Substitutions in a minibinder against a Porphyromonas protein

The target is a T9SS type A sorting domain-containing protein from Porphyromonas.

Target sequence: MKSARLLSAALLLVISLTYLQAQESYPLSLVVEQSSQPEEVIPLTDIQKITFADGKMQMHYTQKANYSAAFACKDVTKCTFSTSKKPTALPLIASPVVPSYKLLSDGENIFIEGLVAWQSYTVALYDMQGNQIYQRSSFVIGETIHCATLPSGVYLVQINGEAYRFML

Starting binder: MSYIKIKGKAKLDEDGNVEIGLNPDDDDFDYEIYEGEEIEEDENIKLLFSKDFDGKIVLIYVDRKAQYVYIQFKDN

The two are predicted to dock like this:
């Protein structure tokens, strides 16, 4: 009796810890610890290239993001790579990022690629007559839209208010 | 101490500065983090860039055959 309860409690603990860890995975990031400034956590997916010149480490963001960050190497106390830290806020000069969603189907479900972890989306599906077939205000990465009962044809998938044409 | 092996390219410009290009949206993009290990050269993995920035050393190696970049930061 005691051993069964201890095993059950230990199993629940392991399951809970595994569940929490799986929910807290962040994009692969460069973590820059600095002597006089807060640490910066920069996802590699935001970086087009990294240059080292004139005593600075510079992150060159994509043309669409139009960001850069520069670190004086003498102020950097540590650099690491991590999937365990939440990205920090970017500096004030932000260009609008145009989302690049991909819509795919296997005949049973519609899949949305290009979603960001830890973000929720408003997703809706309409037919060409304007009828709403599906709606979800808290759609997250890994969720799908069931489409097995839908006839072949053109549909509109709306993601956060932006409509995308999709053919089943 | 750690280093990253990441799918990408690196080159030196005409002034000897290094540029590292990443394509995280590519289908074959991948990475691996190595803890407590040093980067080892071989016939394919060569040192491209090594600079000491006032006690902080940046090391960049390239594997041109498989198109990998190895990035490490060290204290001097």
């Amino acid at each position: 009796m005691k051993s069964a309860r201890l095993l059950s409690a230990a199993l629940l603990l392991v399951i809970s810890l595994t569940y929490l860890q799986a929910q807290e995975s962040y994009p692969l990031s460069l973590v820059v610890e600095q002597s006089s400034q807060p640490e910066e956590v920069i996802p590699l997916t935001d970086i087009q290239k990294i240059t080292f010149a004139d005593g600075k480490m510079q992150m060159h963001y994509t043309q669409k993001a139009n960001y850069s960050a520069a670190f004086a190497c003498k102020d950097v106390t540590k650099c690491t790579f991590s999937t365990s830290k939440k990205p920090t806020a970017l500096p004030l000069i932000a260009s609008p990022v145009v989302p690049s969603y991909k819509l795919l189907s296997d005949g049973e479900n519609i899949f949305i690629e290009g979603l960001v972890a830890w973000q929720s989306y408003t997703v809706a599906l309409y037919d060409m007559q304007g009828n709403q077939i599906y709606q979800r205000s808290s759609f997250v990465i890994g969720e799908t839209i069931h489409c097995a009962t839908l006839p072949s044809g053109v549909y509109l998938v709306q993601i956060n208010g932006e409509a995308y044409r999709f053919m089943l | 101490m750690s280093y990253i092996k990441i799918k990408g390219k690196a080159k030196l410009d005409e002034d000897g500065n290094v540029e590292i290009g990443l394509n995280p949206d590519d289908d074959d993009f991948d990475y691996e983090i190595y803890e407590g290990e040093e980067i080892e050269e071989d016939e394919n993995i060569k040192l491209l860039f090594s600079k000491d920035f006032d006690g902080k050393i940046v090391l960049i190696y390239v594997d041109r055959k498989a198109q990998y970049v190895y990035i490490q930061f060290k204290d001097n």

All structures and effects on binding described here are computational predictions, not laboratory measurements.

1. Entry for the F49Y mutant. Predicted verdict: about equivalent to the starting design. Binder position 49, on strand 5, rests against target F52 with either ring, so the added hydroxyl seems tolerated without adding anything. The starting design remains the incumbent.

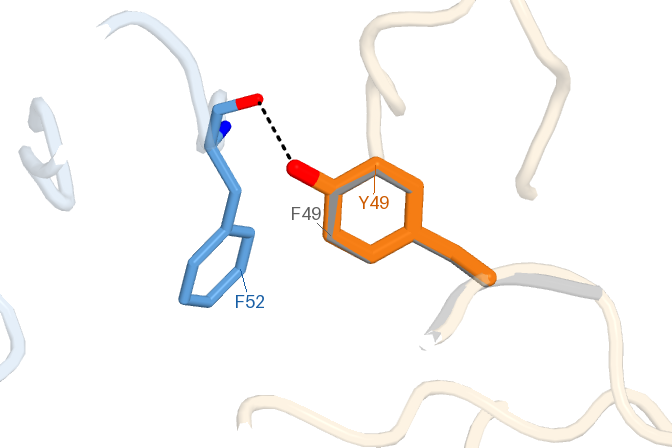
F49Y near target F52, with the old binder overlaid on the new pose (old side chain gray, new orange, target blue). Throughout, dashed lines are the polar contacts of just the one model drawn; the text counts only contacts that most of the models share.

2. D54K is predicted to be unfavorable for binding. Binder D54, in a loop, only grazes target K74, and the mutant has no reliable placement. Reversing the charge may replace a weak attraction to that lysine with repulsion. D54 stays.

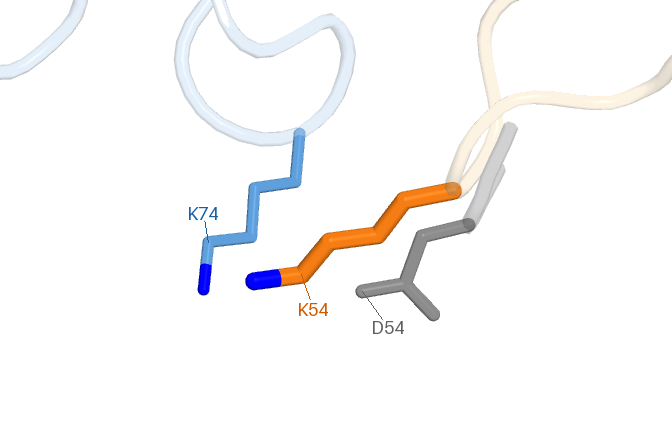
D54K beside target K74.

3. Once I20K is introduced, the design becomes a weaker binder in the model. Binder I20, on strand 3, meets target I50 through both backbone hydrogen bonding and side-chain packing. The mutant's docking is uncertain, plausibly because lysine brings charge into a hydrophobic contact. The incumbent holds.

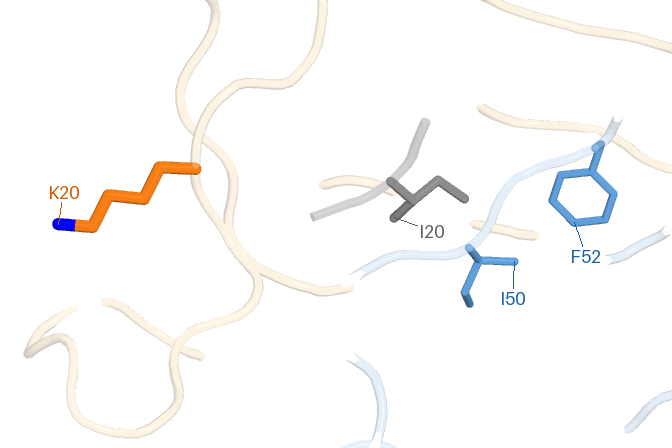
I20K overlaid on the earlier pose, with target I50 and F52.

4. Mutant F73R gives a predicted affinity loss and is dropped. Binder F73, on strand 7, nestles against target F52, M57 and C79. Arginine yields no dependable complex, which suggests that this aromatic and sulfur-containing patch cannot compensate for burying a charge.

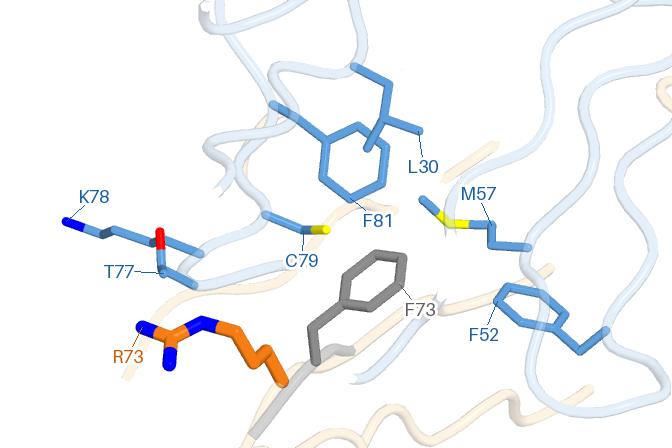
F73R on the earlier pose, among target L30, F52, M57, T77, K78, C79 and F81.

5. Re: V18M with L22A, the mutant is expected to bind more loosely. On binder strand 3, V18 touches target F52 and L22 pairs its backbone with target Q48. The mutant cannot be placed with confidence. Methionine may fit poorly, or alanine may weaken the strand, and neither is kept.

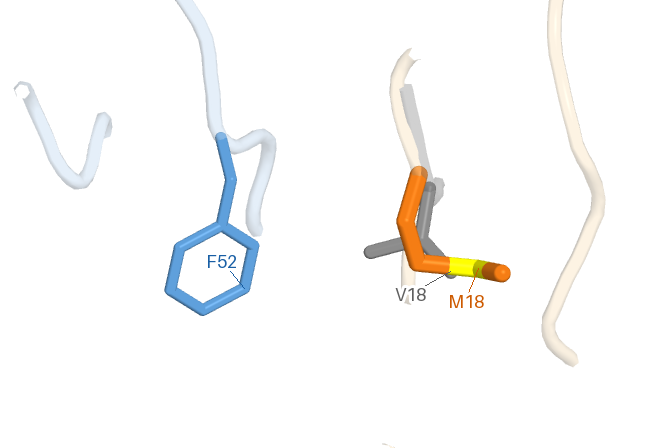
V18M next to target F52.

6. By prediction, F73V leaves the binder holding the target less tightly. No trustworthy pose emerges. Valine is hydrophobic but presumably too short to reach across target F52, M57 and C79 as the ring does. Binder F73 stays.

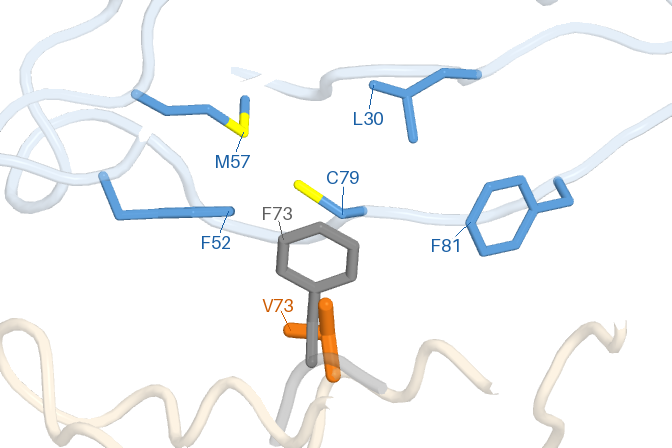
F73V with target L30, F52, M57, C79 and F81.

7. Entry for the F73Y mutant. Predicted verdict: probably impaired. The ring that meets target F52, M57 and C79 is preserved, yet the placement becomes uncertain. A hydroxyl may be hard to accommodate in this nonpolar patch. The incumbent stands.

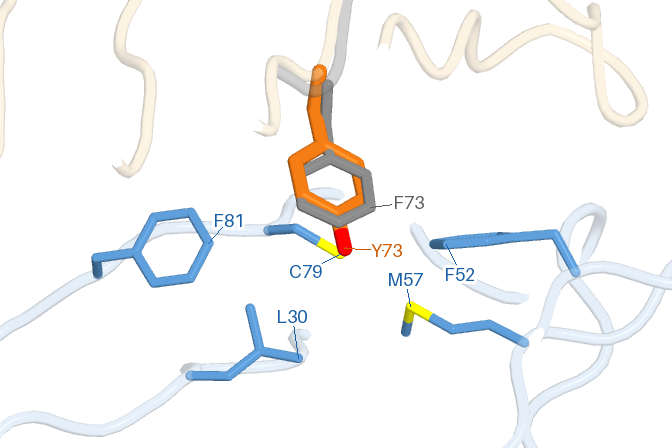
F73Y on the earlier pose, with target L30, F52, M57, C79 and F81.

8. I60Y is computed to be unfavorable for binding and is set aside. Binder I60, on strand 6, lies against target F52, and the mutant has no clear docking. Binder V18, F49, V58 and F73 also surround that ring, so tyrosine may overcrowd the space.

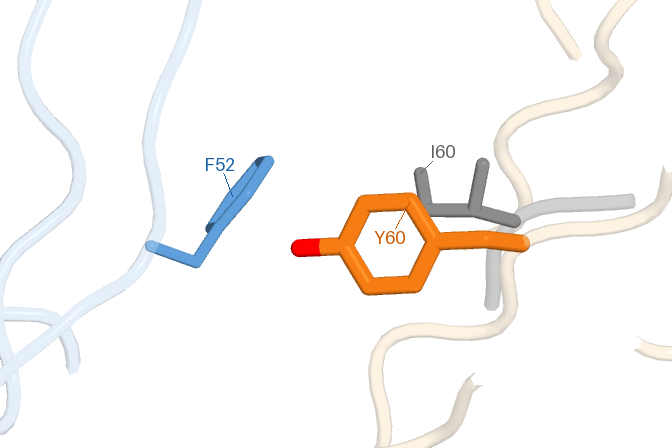
I60Y superimposed on the earlier pose, beside target F52.

9. Once V18M and I20Y are introduced, predicted binding weakens. The incumbent's β-branched residues contact target F52 and I50, respectively, while the mutant's contacts are unresolved. Extra bulk could disturb the strand pairing, though the two effects cannot be separated. Both substitutions are dropped.

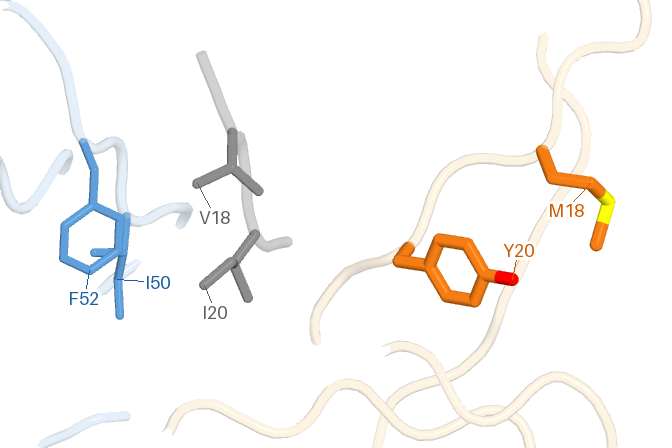
V18M and I20Y on the earlier pose, with target I50 and F52.

10. Mutant P24S with D54K shows a predicted affinity loss and no reliable pose. In the incumbent's loops, P24 leans on target L44 and T45, and D54 brushes target K74. D54K is already unfavorable alone, so the cost of removing proline is unknown. Neither carries forward.

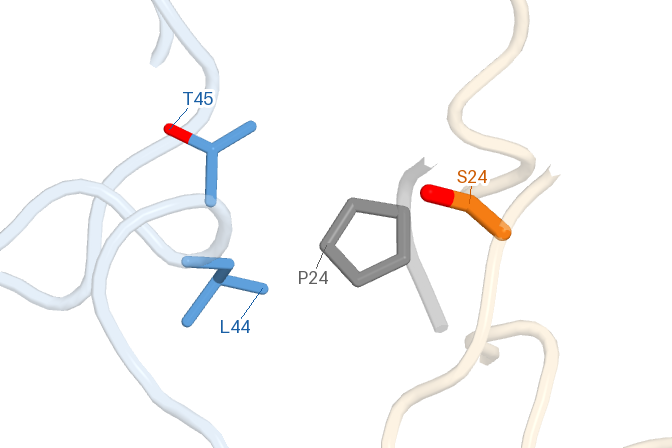
P24S on the earlier pose, near target L44 and T45.

11. Re: I20W, the modelled binding is looser. The incumbent's packing and backbone pairing with target I50 give way to an uncertain placement. Tryptophan is uncharged, so its bulk is a likelier obstacle, perhaps holding the strands apart. Binder I20 stays.

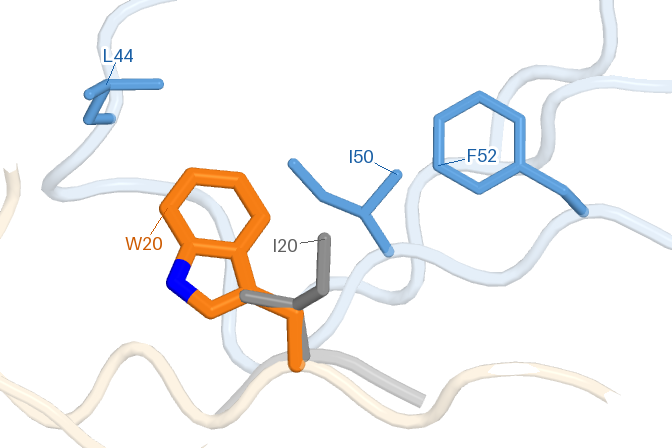
I20W on the earlier pose, with target L44, I50 and F52.

12. In the model, I20F leaves the binder attached less tightly, with no convincing fit against target I50. Alongside lysine and tryptophan, this suggests that the position needs isoleucine's compact, strand-favoring shape as well as hydrophobicity. The incumbent is unchanged.

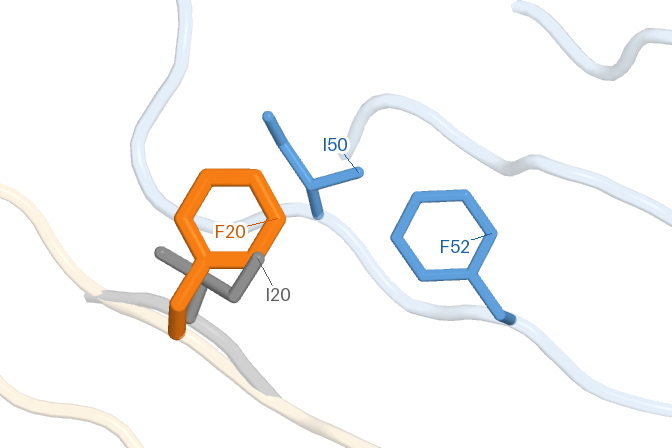
I20F overlaid on the earlier pose, beside target I50 and F52.

13. Entry for the V18N mutant. Predicted verdict: impaired. Binder V18 offers target F52 a nonpolar surface, whereas the mutant lacks a well-defined pose. Asparagine is polar and a poorer strand former, and either property could matter. Valine is retained.

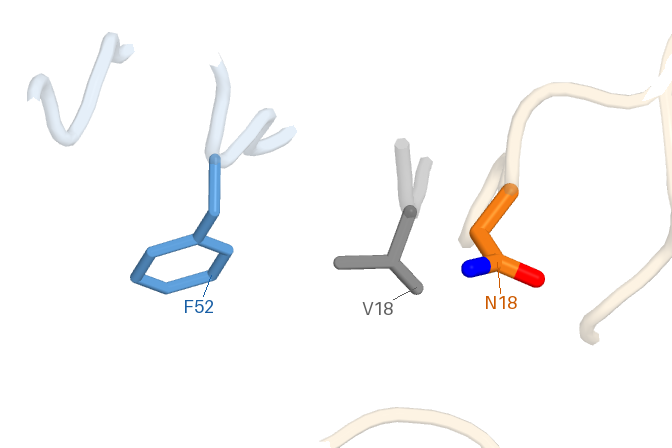
V18N on the earlier pose, next to target F52.

14. D26S with I33E is predicted to be strongly favorable for binding. Binder loop position 26 makes no persistent target contact before or after. On strand 4, I33 packs against target F81, whereas E33 lies along target T80 and hydrogen-bonds to the F81 backbone. The salt bridge from binder E19 to target K49 is lost. Satisfying an exposed backbone group may explain the gain, although D26S could contribute indirectly. This mutant becomes the incumbent.

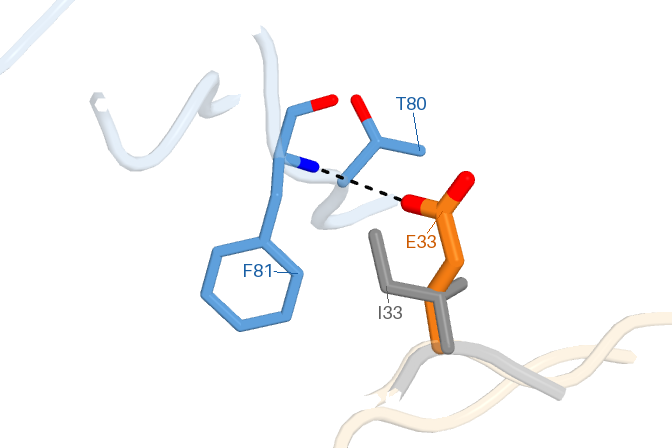
I33E with target T80 and F81, the old binder overlaid on the new pose.

15. Once I60V is introduced, the design becomes a tighter binder by prediction. Both side chains touch target F52, so the contacts at this position do not explain the gain. Given the loss with tyrosine, a smaller residue may let the target ring seat better. The new incumbent carries D26S, I33E and I60V.

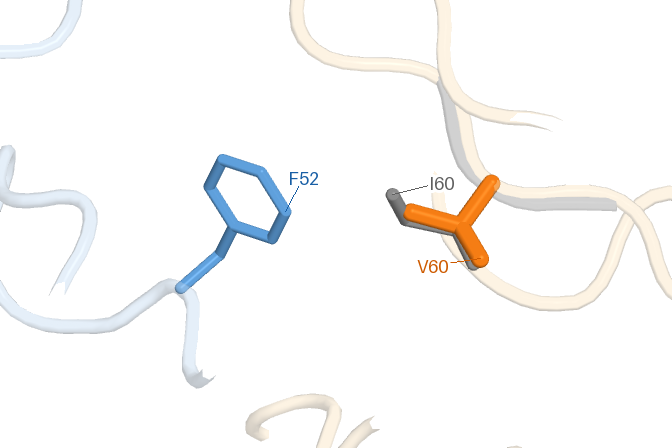
I60V beside target F52.

16. Mutant E33I with L59Q gives a large predicted affinity loss and cannot be docked reliably. Binder E33 contacts target T80 and bonds to the F81 backbone, a bond that an isoleucine side chain cannot make. Binder L59, on strand 6, has no stable target contact, but glutamine there might unsettle the fold. The incumbent holds.

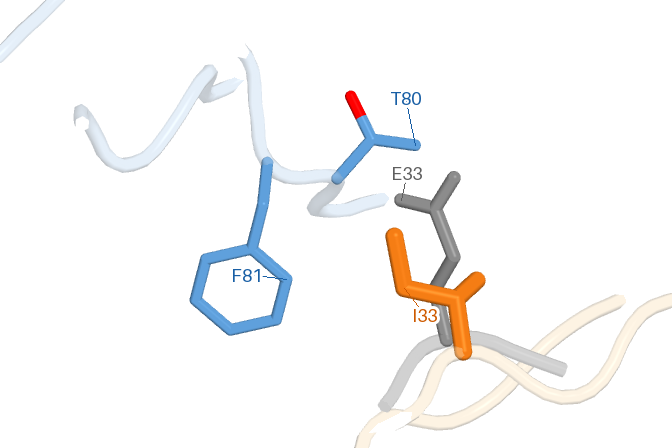
E33I on the earlier pose, with target T80 and F81.

17. Re: Y31F with E33I, the mutant is expected to bind far more loosely, and its placement is uncertain. Binder Y31, on strand 4, contacts target L28 and F81, and here loses its hydroxyl. Glutamate's grip on target T80 and F81 is again removed. Mutants 16 and 17 share E33I, which points to E33 as important, though neither tests it alone. The incumbent stands.

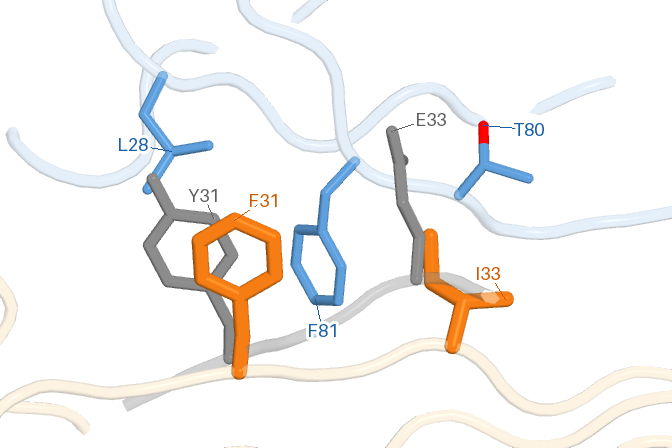
Y31F and E33I with target L28, T80 and F81.

The best design overall is mutant 15, carrying D26S, I33E and I60V. It is predicted to bind far better than the start, with a confidently modelled interface.

Final binder: MSYIKIKGKAKLDEDGNVEIGLNPDSDDFDYEEYEGEEIEEDENIKLLFSKDFDGKIVLVYVDRKAQYVYIQFKDN

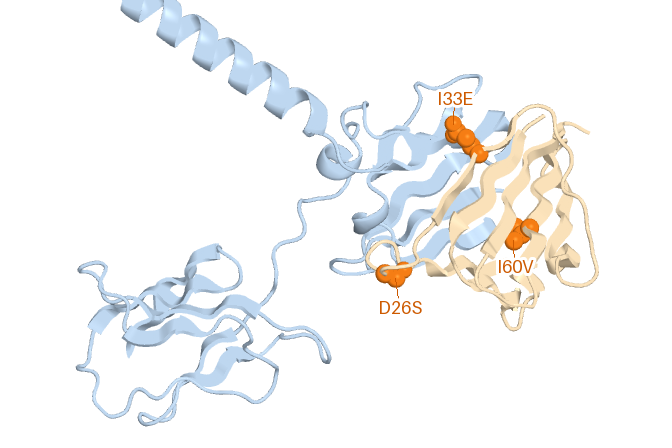
The final complex, with the target pale blue, the binder pale orange and side chains that differ from the start as orange spheres.

The predictions favor a binder that pairs a strand with the target's, as binder V18, I20 and L22 do with the backbones of target F52, I50 and Q48. Compact, β-branched hydrophobic residues suit positions 18 and 20. Target F52 is the hub of the packing, enclosed by binder V18, I20, F49, V58, V60, I71 and F73. Among the residues tried, the model prefers valine at 60 and phenylalanine at 73, and accepts phenylalanine or tyrosine at 49.

Around this core, the favored binder covers target F81 with I4, I6 and Y31, and reaches its backbone with glutamate at 33, introduced together with serine at 26. Binder E19 again forms a salt bridge with target K49, and binder E35 forms one with target K78, though neither is tested by substitution. The predictions argue against lysine or large rings at binder position 20, asparagine at 18, lysine at 54, tyrosine at 60, and arginine, valine or probably tyrosine at 73. A return to isoleucine at 33 also appears best avoided.